The target is a deaminase, and the binder is an antibody Fv made of a VH and a VL chain. The site lies mostly on the enzyme's loops, where charged and hydrophobic side chains sit close together.

Target sequence: MAARSKSVFTNEAPRPIGPYSQAIVCGDFVFCSGQIGLDPIAGVIVGKTAGEQAERALLNLRAVLNTAGSELSHVVKVTLYLKSMKDFDEVNQVYARHFSDGKPARSTVEVSELPKNALVEIDAIAEVR

Starting design: VH: EVQLQQSGAELVRPGALVKLSCKASGFIFTSSNIHWVKQRPEQGLELIGWIDLWEGIAIYDPKFQDKASITADTSSNTAYLQLSSLTSEDTAVYYCARIADDMEIYWGQGTTLTVSS VL: DIKMTQSPSSMSASLGESVTITCKASRDIKNYISWYQQKPWKSPKTLIYYANKLADGVPSRFSGSGSGQDYSLTISSLESDDTATYYCLQYYLQIWTFGSGTKLELK

Computed backbone of the complex, before any changes:
């Protein structure tokens, strides 16, 4: 019945400019909003390549997860959203560096458009501990 | 080249409403934010607010919350600053500005607003 | 809210000298500071962004330094074209705040 959910906020990730939270903790899980390669303060995309944007997006996800009492190694599901599948190898190399210890379940899709014309967006579901 | 082209000078009466424009080119409009800045000689530079062009949501400095309305038209790559209930304190030069992806800030040329009876 | 205290408010210097303008933030702004030059009748021109990065087309005799709460703009080898007012800006918070400006005159 009642969800025991709690919103997550940190200044180390981009401030939500819209009707969403950076993440929601519900039960034993953290449900993260998708991250694009935004500078957490200036709110602009950083990096001209999908790999550079993926690095920033993963750093933003890590900040949110740490605030929620989790970490990247506790991620169980990832979705990669790519503007172009041509960028997959570049993004995957960056991704692999951040998930070297654990290998979460993953979906990868090509999309017609991403927020702020980003080249990549990454979301995650993780365990709290 | 990144450009922010602002509308021309305005001379208006107290109590009126004015809408200033800032037309952008040389970058993808919706990937950015537009900031509006007021400058008076004795008061210096003050941020009025800014708009997230993807979400269409504006954030205001509290002292301008009831004075200014910031909007945009993504089809024409134009941001707007509307000022209401004009007084002599609103006489100023108004700039639009944008933070680029390298953190550099680009400024429009400014619009002079004169509020006079 | 972050207060930016800029000094000096004005200064005079000779051609070829070096000058330094300072801004102190009321709290750590993590290098999110820019420096501008403004001449009469003109819009501000970005000189330095992110504390120490030179903007495109700006001569290397302009440099920025500092961290935390304390930041400086240095102009070396002053030229007559450097007569202007200089401002700092913090953009660490969503609501920007500006320094009060430094008017530089060449003797």
């Amino acid at each position: 019945m009642a969800a025991r959910s709690k919103s997550v906020f940190t200044n180390e990730a981009p401030r939500p400019i819209g009707p969403y939270s950076q993440a929601i903790v519900c039960g034993d899980f953290v449900f993260c909003s998708g991250q694009i390669g935004l500078d957490p303060i200036a709110g602009v995309i950083v990096g001209k390549t999908a790999g550079e944007q993926a690095e920033r997006a993963l750093l933003n996800l890590r900040a949110v997860l740490n605030t929620a009492g989790s970490e990247l190694s506790h991620v169980v599901k990832v979705t990669l959203y790519l503007k172009s599948m041509k960028d997959f190898d570049e993004v995957n190399q960056v991704y692999a560096r951040h998930f070297s210890d654990g290998k979460p379940a993953r979906s990868t899709v090509e999309v017609s458009e991403l927020p702020k014309n980003a080249l990549v967006e990454i979301d995650a579901i993780a365990e709290v501990r | 080249e990144v450009q922010l082209q602002q509308s021309g000078a305005e001379l208006v009466r107290p109590g009126a409403l004015v809408k200033l424009s800032c037309k952008a080119s040389g970058f993808i409009f919706t990937s950015s934010n537009i900031h509006w800045v007021k400058q008076r000689p004795e008061q210096g530079l003050e941020l009025i607010g800014w708009i997230d062009l993807w979400e269409g949501i504006a954030i205001y400095d509290p002292k301008f919350q009831d004075k200014a309305s910031i909007t945009a038209d993504t089809s024409s790559n134009t941001a707007y600053l509307q000022l209401s209930s004009l007084t002599s304190e609103d006489t100023a030069v108004y700039y639009c500005a944008r933070i680029a992806d390298d953190m550099e800030i680009y400024w429009g040329q400014g619009t002079t607003l004169t509020v006079s009876s | 809210d972050i207060k930016m205290t800029q000094s000096p408010s004005s200064m005079s210097a000779s051609l070829g000298e070096s000058v330094t303008i300072t801004c102190k933030a009321s709290r750590d702004i993590k290098n999110y500071i820019s420096w501008y030059q403004q001449k009469p009748w003109k819009s501000p021109k970005t000189l330095i962004y992110y504390a120490n990065k030179l903007a495109d087309g700006v001569p290397s005799r302009f440099s920025g330094s500092g961290s935390g709460q304390d930041y400086s703009l240095t102009i070396s080898s002053l030229e007559s074209d450097d007569t202007a007012t200089y401002y700092c800006l913090q953009y660490y918070l969503q609501i920007w705040t500006f320094g009060s400006g430094t008017k530089l005159e060449l003797k």

Residues are numbered sequentially along each chain, not by an antibody scheme. Binder residues are marked VH or VL, and unmarked residues belong to the target. Every structure and binding effect described here is computed rather than measured.

How would you describe the impact of VH S32N and VH M103F on binding? Positive, by prediction. VH Met103, in CDR-H3, rests against Asp39 and Ala42. Phenylalanine keeps both contacts and reaches Val44 and Val46, so its ring plausibly covers this hydrophobic patch more fully. VH position 32 only grazes Lys116 before and after, though its share of the gain is unknown. Both substitutions are carried forward.

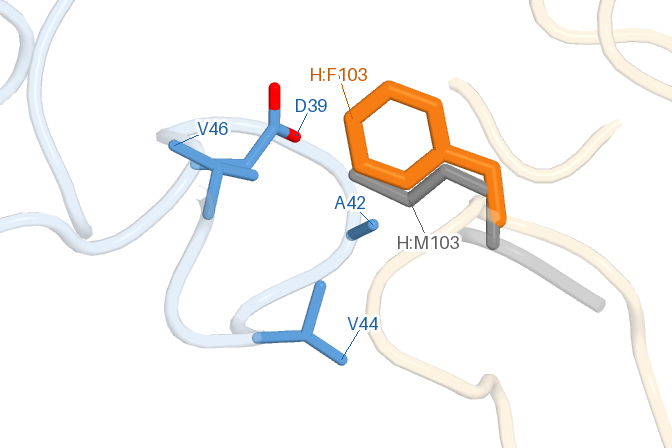
VH M103F beside Asp39, Ala42, Val44 and Val46, with the old side chain gray, the new one orange and target residues blue. Here and below, any dashes link polar atoms that lie close in one sampled model; the description keeps to bonds found in a majority of the models.

Are VH W54F and VH F103R likely to make the binder stickier than the best design so far? No, likely less sticky. VH Trp54, in CDR-H2, spans Glu113, Leu114, Pro115 and Lys116, while the smaller phenylalanine reaches only the last two. VH Arg103 forms a salt bridge with Asp39 but gives up Ala42, Val44 and Val46. The new charge pair apparently cannot offset the combined losses, and neither change is kept.

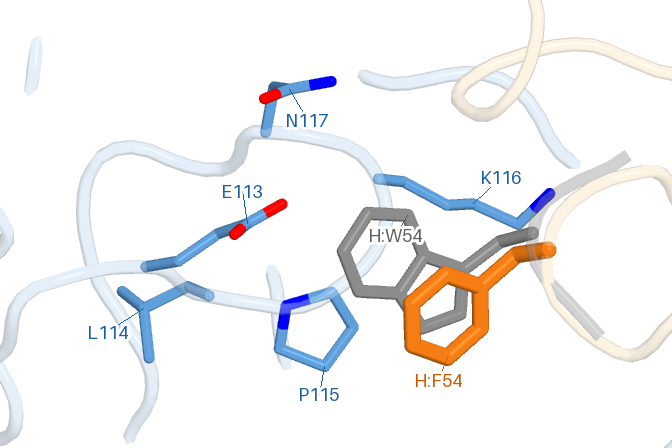
VH W54F with the target stretch from Glu113 to Asn117.

Should the mutant with VH S31Y and VH N32Y be considered a downgrade? Yes, a large predicted downgrade. In the best design so far, VH Ser31 in CDR-H1 hydrogen-bonds to Asn117 and the backbone of Lys116, which VH Asn32 just brushes. Two tyrosines may crowd this spot, but the mutant cannot be placed reliably on the target, so its contacts are unknown. It is dropped.

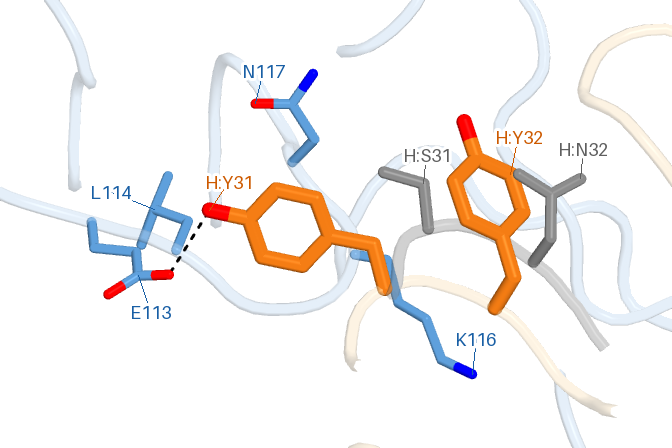
VH S31Y and VH N32Y near Glu113, Leu114, Lys116 and Asn117.

What is the expected binding outcome of VH S31M with VH I57L? Probably much diminished binding. Methionine lacks the hydroxyl that VH Ser31 offers the Lys116–Asn117 loop, and leucine reshapes a CDR-H2 side chain that lies against Ile17. No trustworthy binding arrangement emerges to show which matters more, and both are discarded.

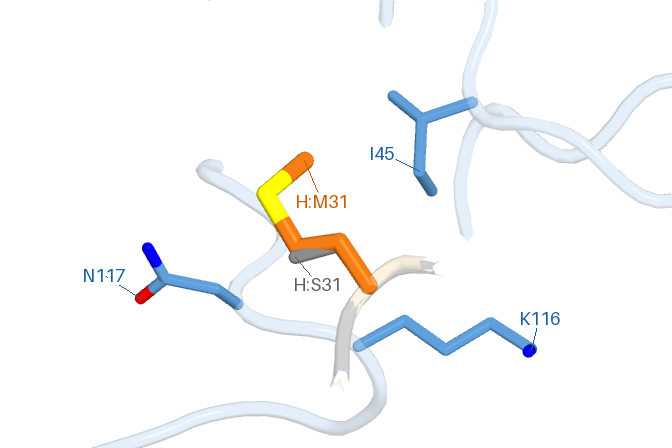
VH S31M near Ile45, Lys116 and Asn117.

True or false: VH S31T with VL A51K is predicted to weaken binding. True, and by a wide margin. VH Thr31 leans on Lys116 and Asn117 without serine's hydrogen bonds. The bonds from VH Thr30 to Asn117 and VH Asn33 to Lys116 also vanish, as does the contact of VH Ile99 with Val44. VL position 51 has no lasting target contact in either form. This suggests that even one extra methyl group disturbs the network, although an indirect effect of the lysine remains possible. Neither substitution stays.

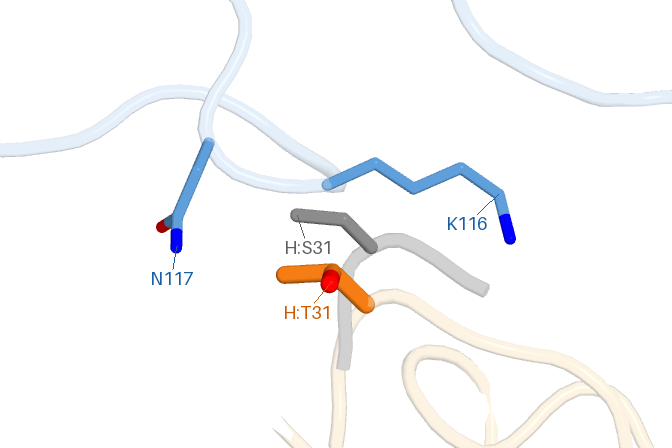
VH S31T beside Lys116 and Asn117.

How would you describe the impact of VH S31Q and VL Y91K? Strongly negative, most likely. Glutamine can form hydrogen bonds, but may be too long to reproduce those of VH Ser31. Lysine replaces a CDR-L3 ring that only skims Ile41. The model finds no convincing placement, leaving the cause open, and the pair is set aside.

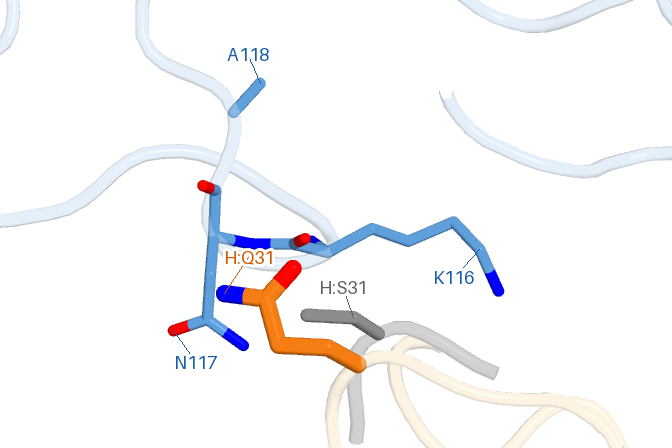
VH S31Q, laid onto the earlier design's pose, near Lys116, Asn117 and Ala118.

Are VL K30H and VL Y91K likely to make the binder stickier? No, likely far less sticky. VL Lys30, in CDR-L1, has no persistent target contact, and VL Tyr91 has very little. Yet this mutant also lacks a reliable pose, even with VH Ser31 intact. The shared Y91K is a suspect, perhaps because tyrosine supports the antibody's own loops. The best design so far stands.

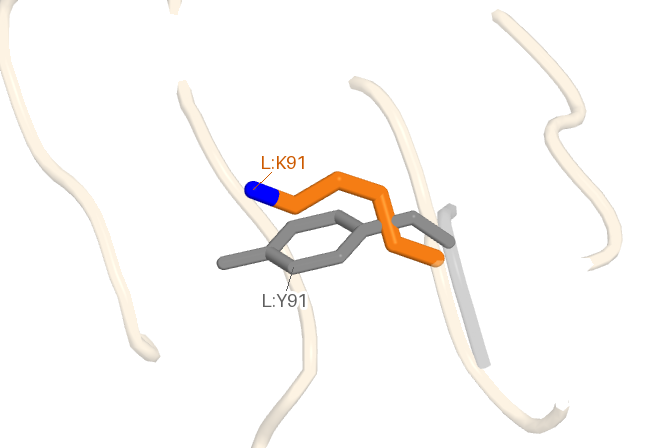
VL Y91K, with no target residue close enough to be drawn.

Is the mutant carrying VH T30Q and VH D52W a downgrade? Yes, a predicted downgrade. VH Gln30 loses threonine's hydrogen bond to Asn117. VH Trp52 lies against Ile17, Gly43 and Lys116, but forfeits aspartate's salt bridge to Lys116. VH Glu55 takes up a salt bridge there, and VL Leu93 gains a backbone bond to Ile41. However, VH Ser31 loses its bond to Asn117, VH Asn33 its bond to Lys116, and VH Trp50 its contact with Ile17. The original polar network seems worth more than the added bulk, and it is retained.

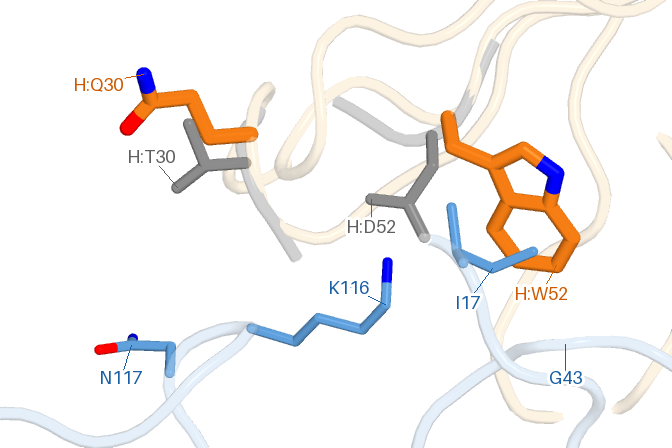
VH D52W and VH T30Q with Ile17, Gly43, Lys116 and Asn117.

What is the expected binding outcome of VH I57Q with VL Y91R? Probably greatly diminished binding. VH Gln57 still meets Ile17, and VL Arg91 grazes Ile41 as tyrosine did, so the contacts do not explain the fall. A polar amide may suit Ile17 poorly, or VL position 91 may tolerate neither lysine nor arginine. The mutant is left behind.

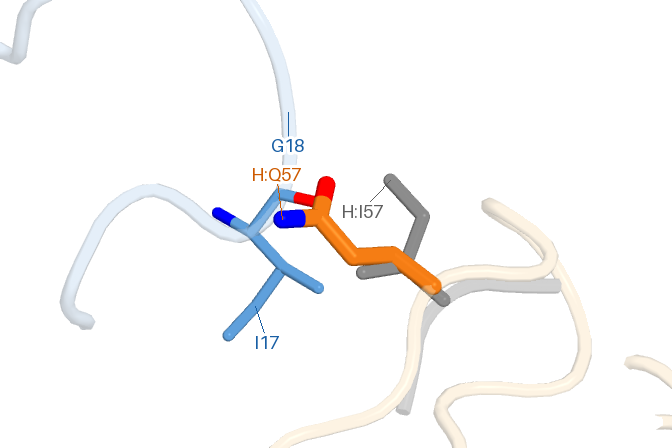
VH I57Q beside Ile17 and Gly18.

True or false: VH G56L with VL K30R is predicted to weaken binding. False, the modelled binding becomes stronger. VL Arg30 forms a salt bridge with Glu12, where lysine had no regular partner. Arginine's broad, charged tip may meet the carboxylate more readily. VH position 56 stays off the target, though it could contribute indirectly. Both substitutions join the best design so far.

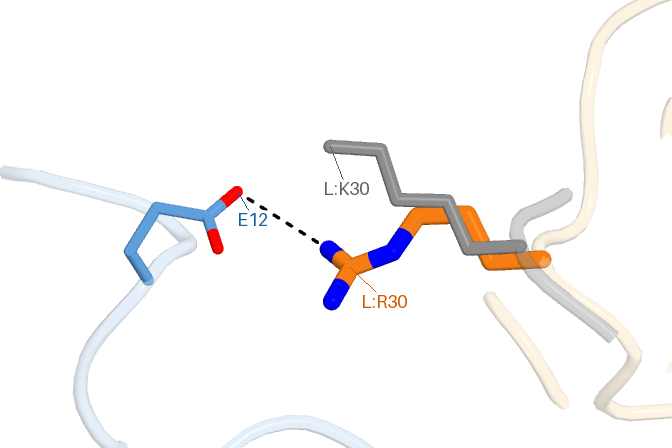
VL K30R beside Glu12.

How would you describe the impact of VL Y32W and VL L93D? Positive, most likely. VL Tyr32, in CDR-L1, hydrogen-bonds to Asp39 and sits against Ile41. Tryptophan gives up that bond but covers Asp39, Ile41 and Ala42, suggesting that broad packing is worth more here. VL position 93 makes no stable target contact either way, and its contribution is unresolved. Both changes are adopted.

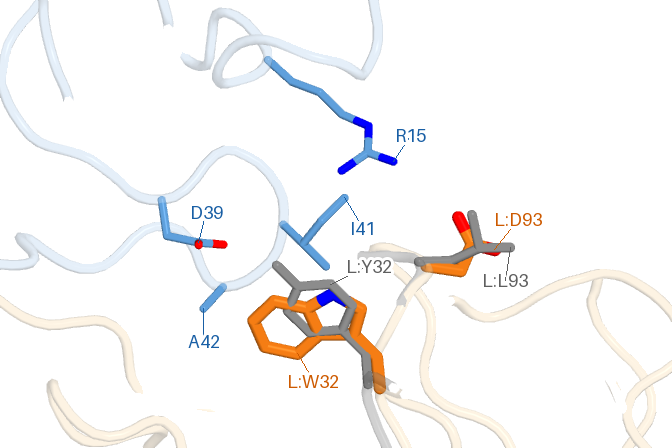
VL Y32W and VL L93D with Arg15, Asp39, Ile41 and Ala42.

Are VH I28G and VH T30S likely to make the binder stickier? No, likely less sticky. Glycine removes the slight contact of VH Ile28 with Asn117. VH Ser30 only brushes Lys116 and Asn117, losing threonine's hydrogen bond, and VH Ser31 trades both of its bonds for simple packing. The trimmed side chains may have helped hold CDR-H1 in shape. Neither change is kept.

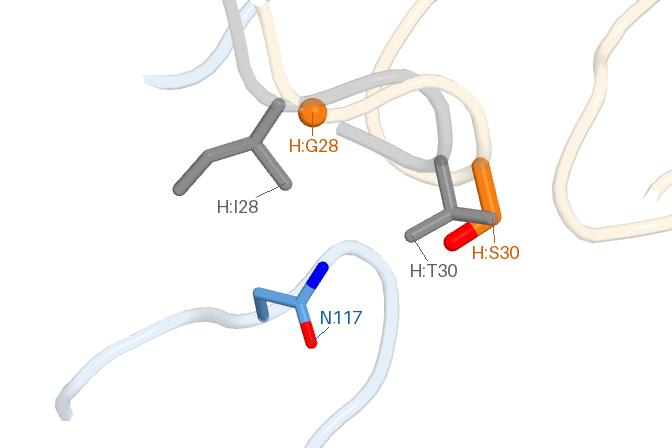
VH T30S and VH I28G near Asn117.

Should the mutant with VH D101S and VL K53N count as a downgrade? No, it is predicted to be essentially a lateral move. VH Asp101 pairs with Lys48 in the starting design, but by now only skims Val44, Ile45 and Val46, as serine also does. VL position 53 has no settled target contact in either form. Both charges appear dispensable, and the best design so far is unchanged.

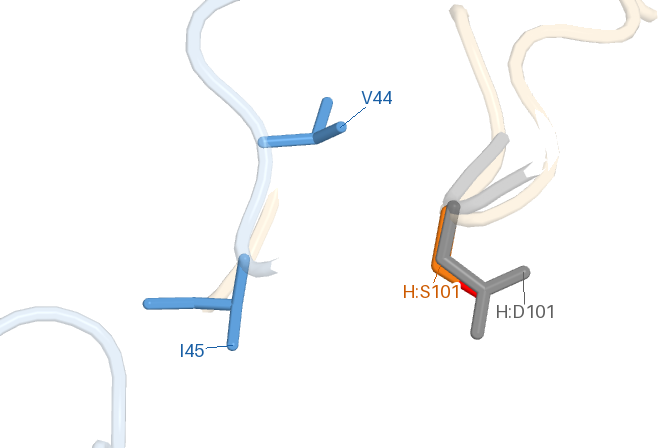
VH D101S near Val44 and Ile45.

What is the expected binding outcome of VH L53P with VL Y92N? Probably sharply diminished binding. VL Asn92 swaps tyrosine's packing on Ile41 for a backbone hydrogen bond with Ala42. VH position 53 stays off the target, but proline could distort CDR-H2. The binder shifts, bringing VL Arg30 to Asp39 and Ile41, and VH Ile28 against Asn117. Meanwhile VH Thr30 and VH Ser31 lose their hydrogen bonds, which the new contacts apparently cannot replace. The mutant is dropped.

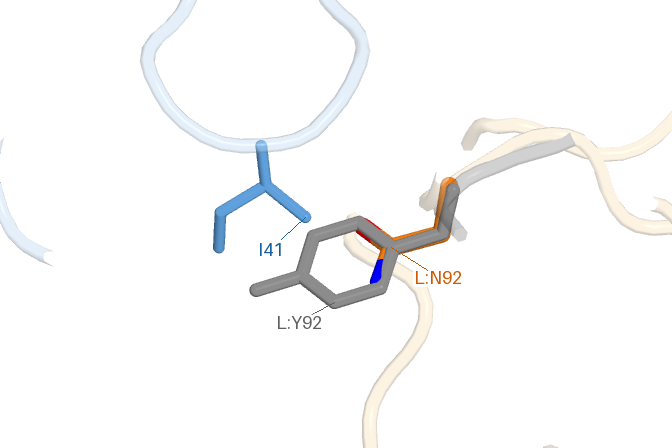
VL Y92N near Ile41, with the old binder laid onto the new pose.

True or false: VL K53N with VL Q94F is predicted to weaken binding. False; the computed binding barely shifts. VL Phe94 keeps glutamine's contact with Arg15 and adds Ile17, while VL position 53 again stays clear. Ile17 is already covered by CDR-H2, so another neighbor may add little. Neither substitution is carried forward.

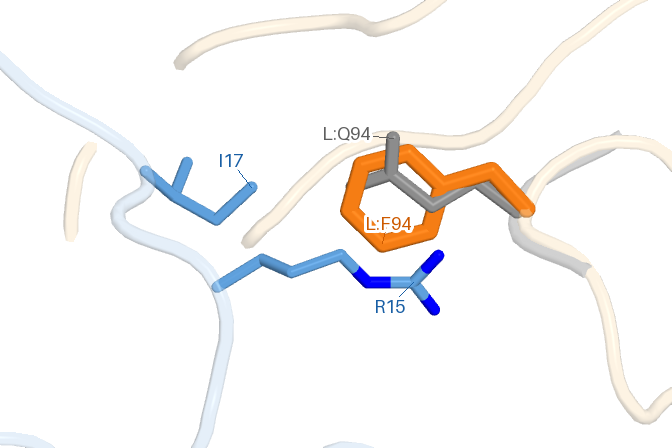
VL Q94F beside Arg15 and Ile17.

The overall best design combines VH S32N, G56L and M103F with VL K30R, Y32W and L93D. It is predicted to bind far better than the starting design, with a confidently modelled interface.

Final design: VH: EVQLQQSGAELVRPGALVKLSCKASGFIFTSNNIHWVKQRPEQGLELIGWIDLWELIAIYDPKFQDKASITADTSSNTAYLQLSSLTSEDTAVYYCARIADDFEIYWGQGTTLTVSS VL: DIKMTQSPSSMSASLGESVTITCKASRDIRNWISWYQQKPWKSPKTLIYYANKLADGVPSRFSGSGSGQDYSLTISSLESDDTATYYCLQYYDQIWTFGSGTKLELK

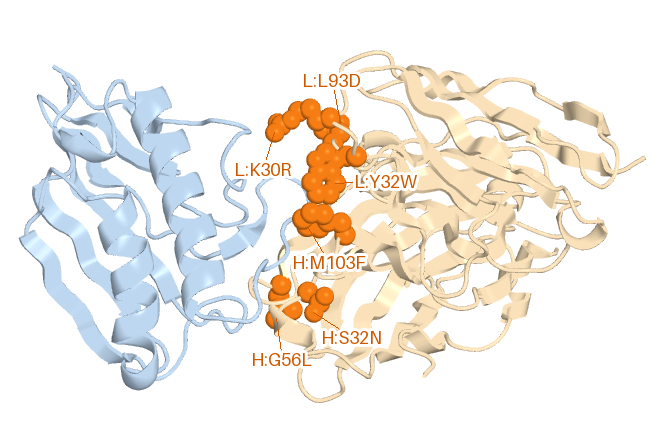
The final complex, with the target pale blue, the binder pale orange and side chains that differ from the start as orange spheres.

The predictions favor a close polar fit around Lys116 and Asn117: hydrogen bonds from VH Thr30, the small VH Ser31 and VH Asn33, plus a salt bridge from VH Asp52. The stretch from Asp39 to Val46 suits broad aromatic side chains, namely VH Phe103, VL Trp32 and VL Tyr92, supported by VH Ile99. VH Trp54 covers Glu113 to Lys116, VH Trp50 and VH Ile57 pack against Ile17, and VL Arg30 supplies a positive charge for Glu12.

The predictions disfavor enlarging VH Ser31, trimming the CDR-H1 residues beside it, exchanging interface rings for smaller or charged groups, and putting a positive charge at VL position 91. VH position 101 and VL positions 53 and 94 appear more forgiving. Because every substitution comes paired with another, each single-position preference remains an inference.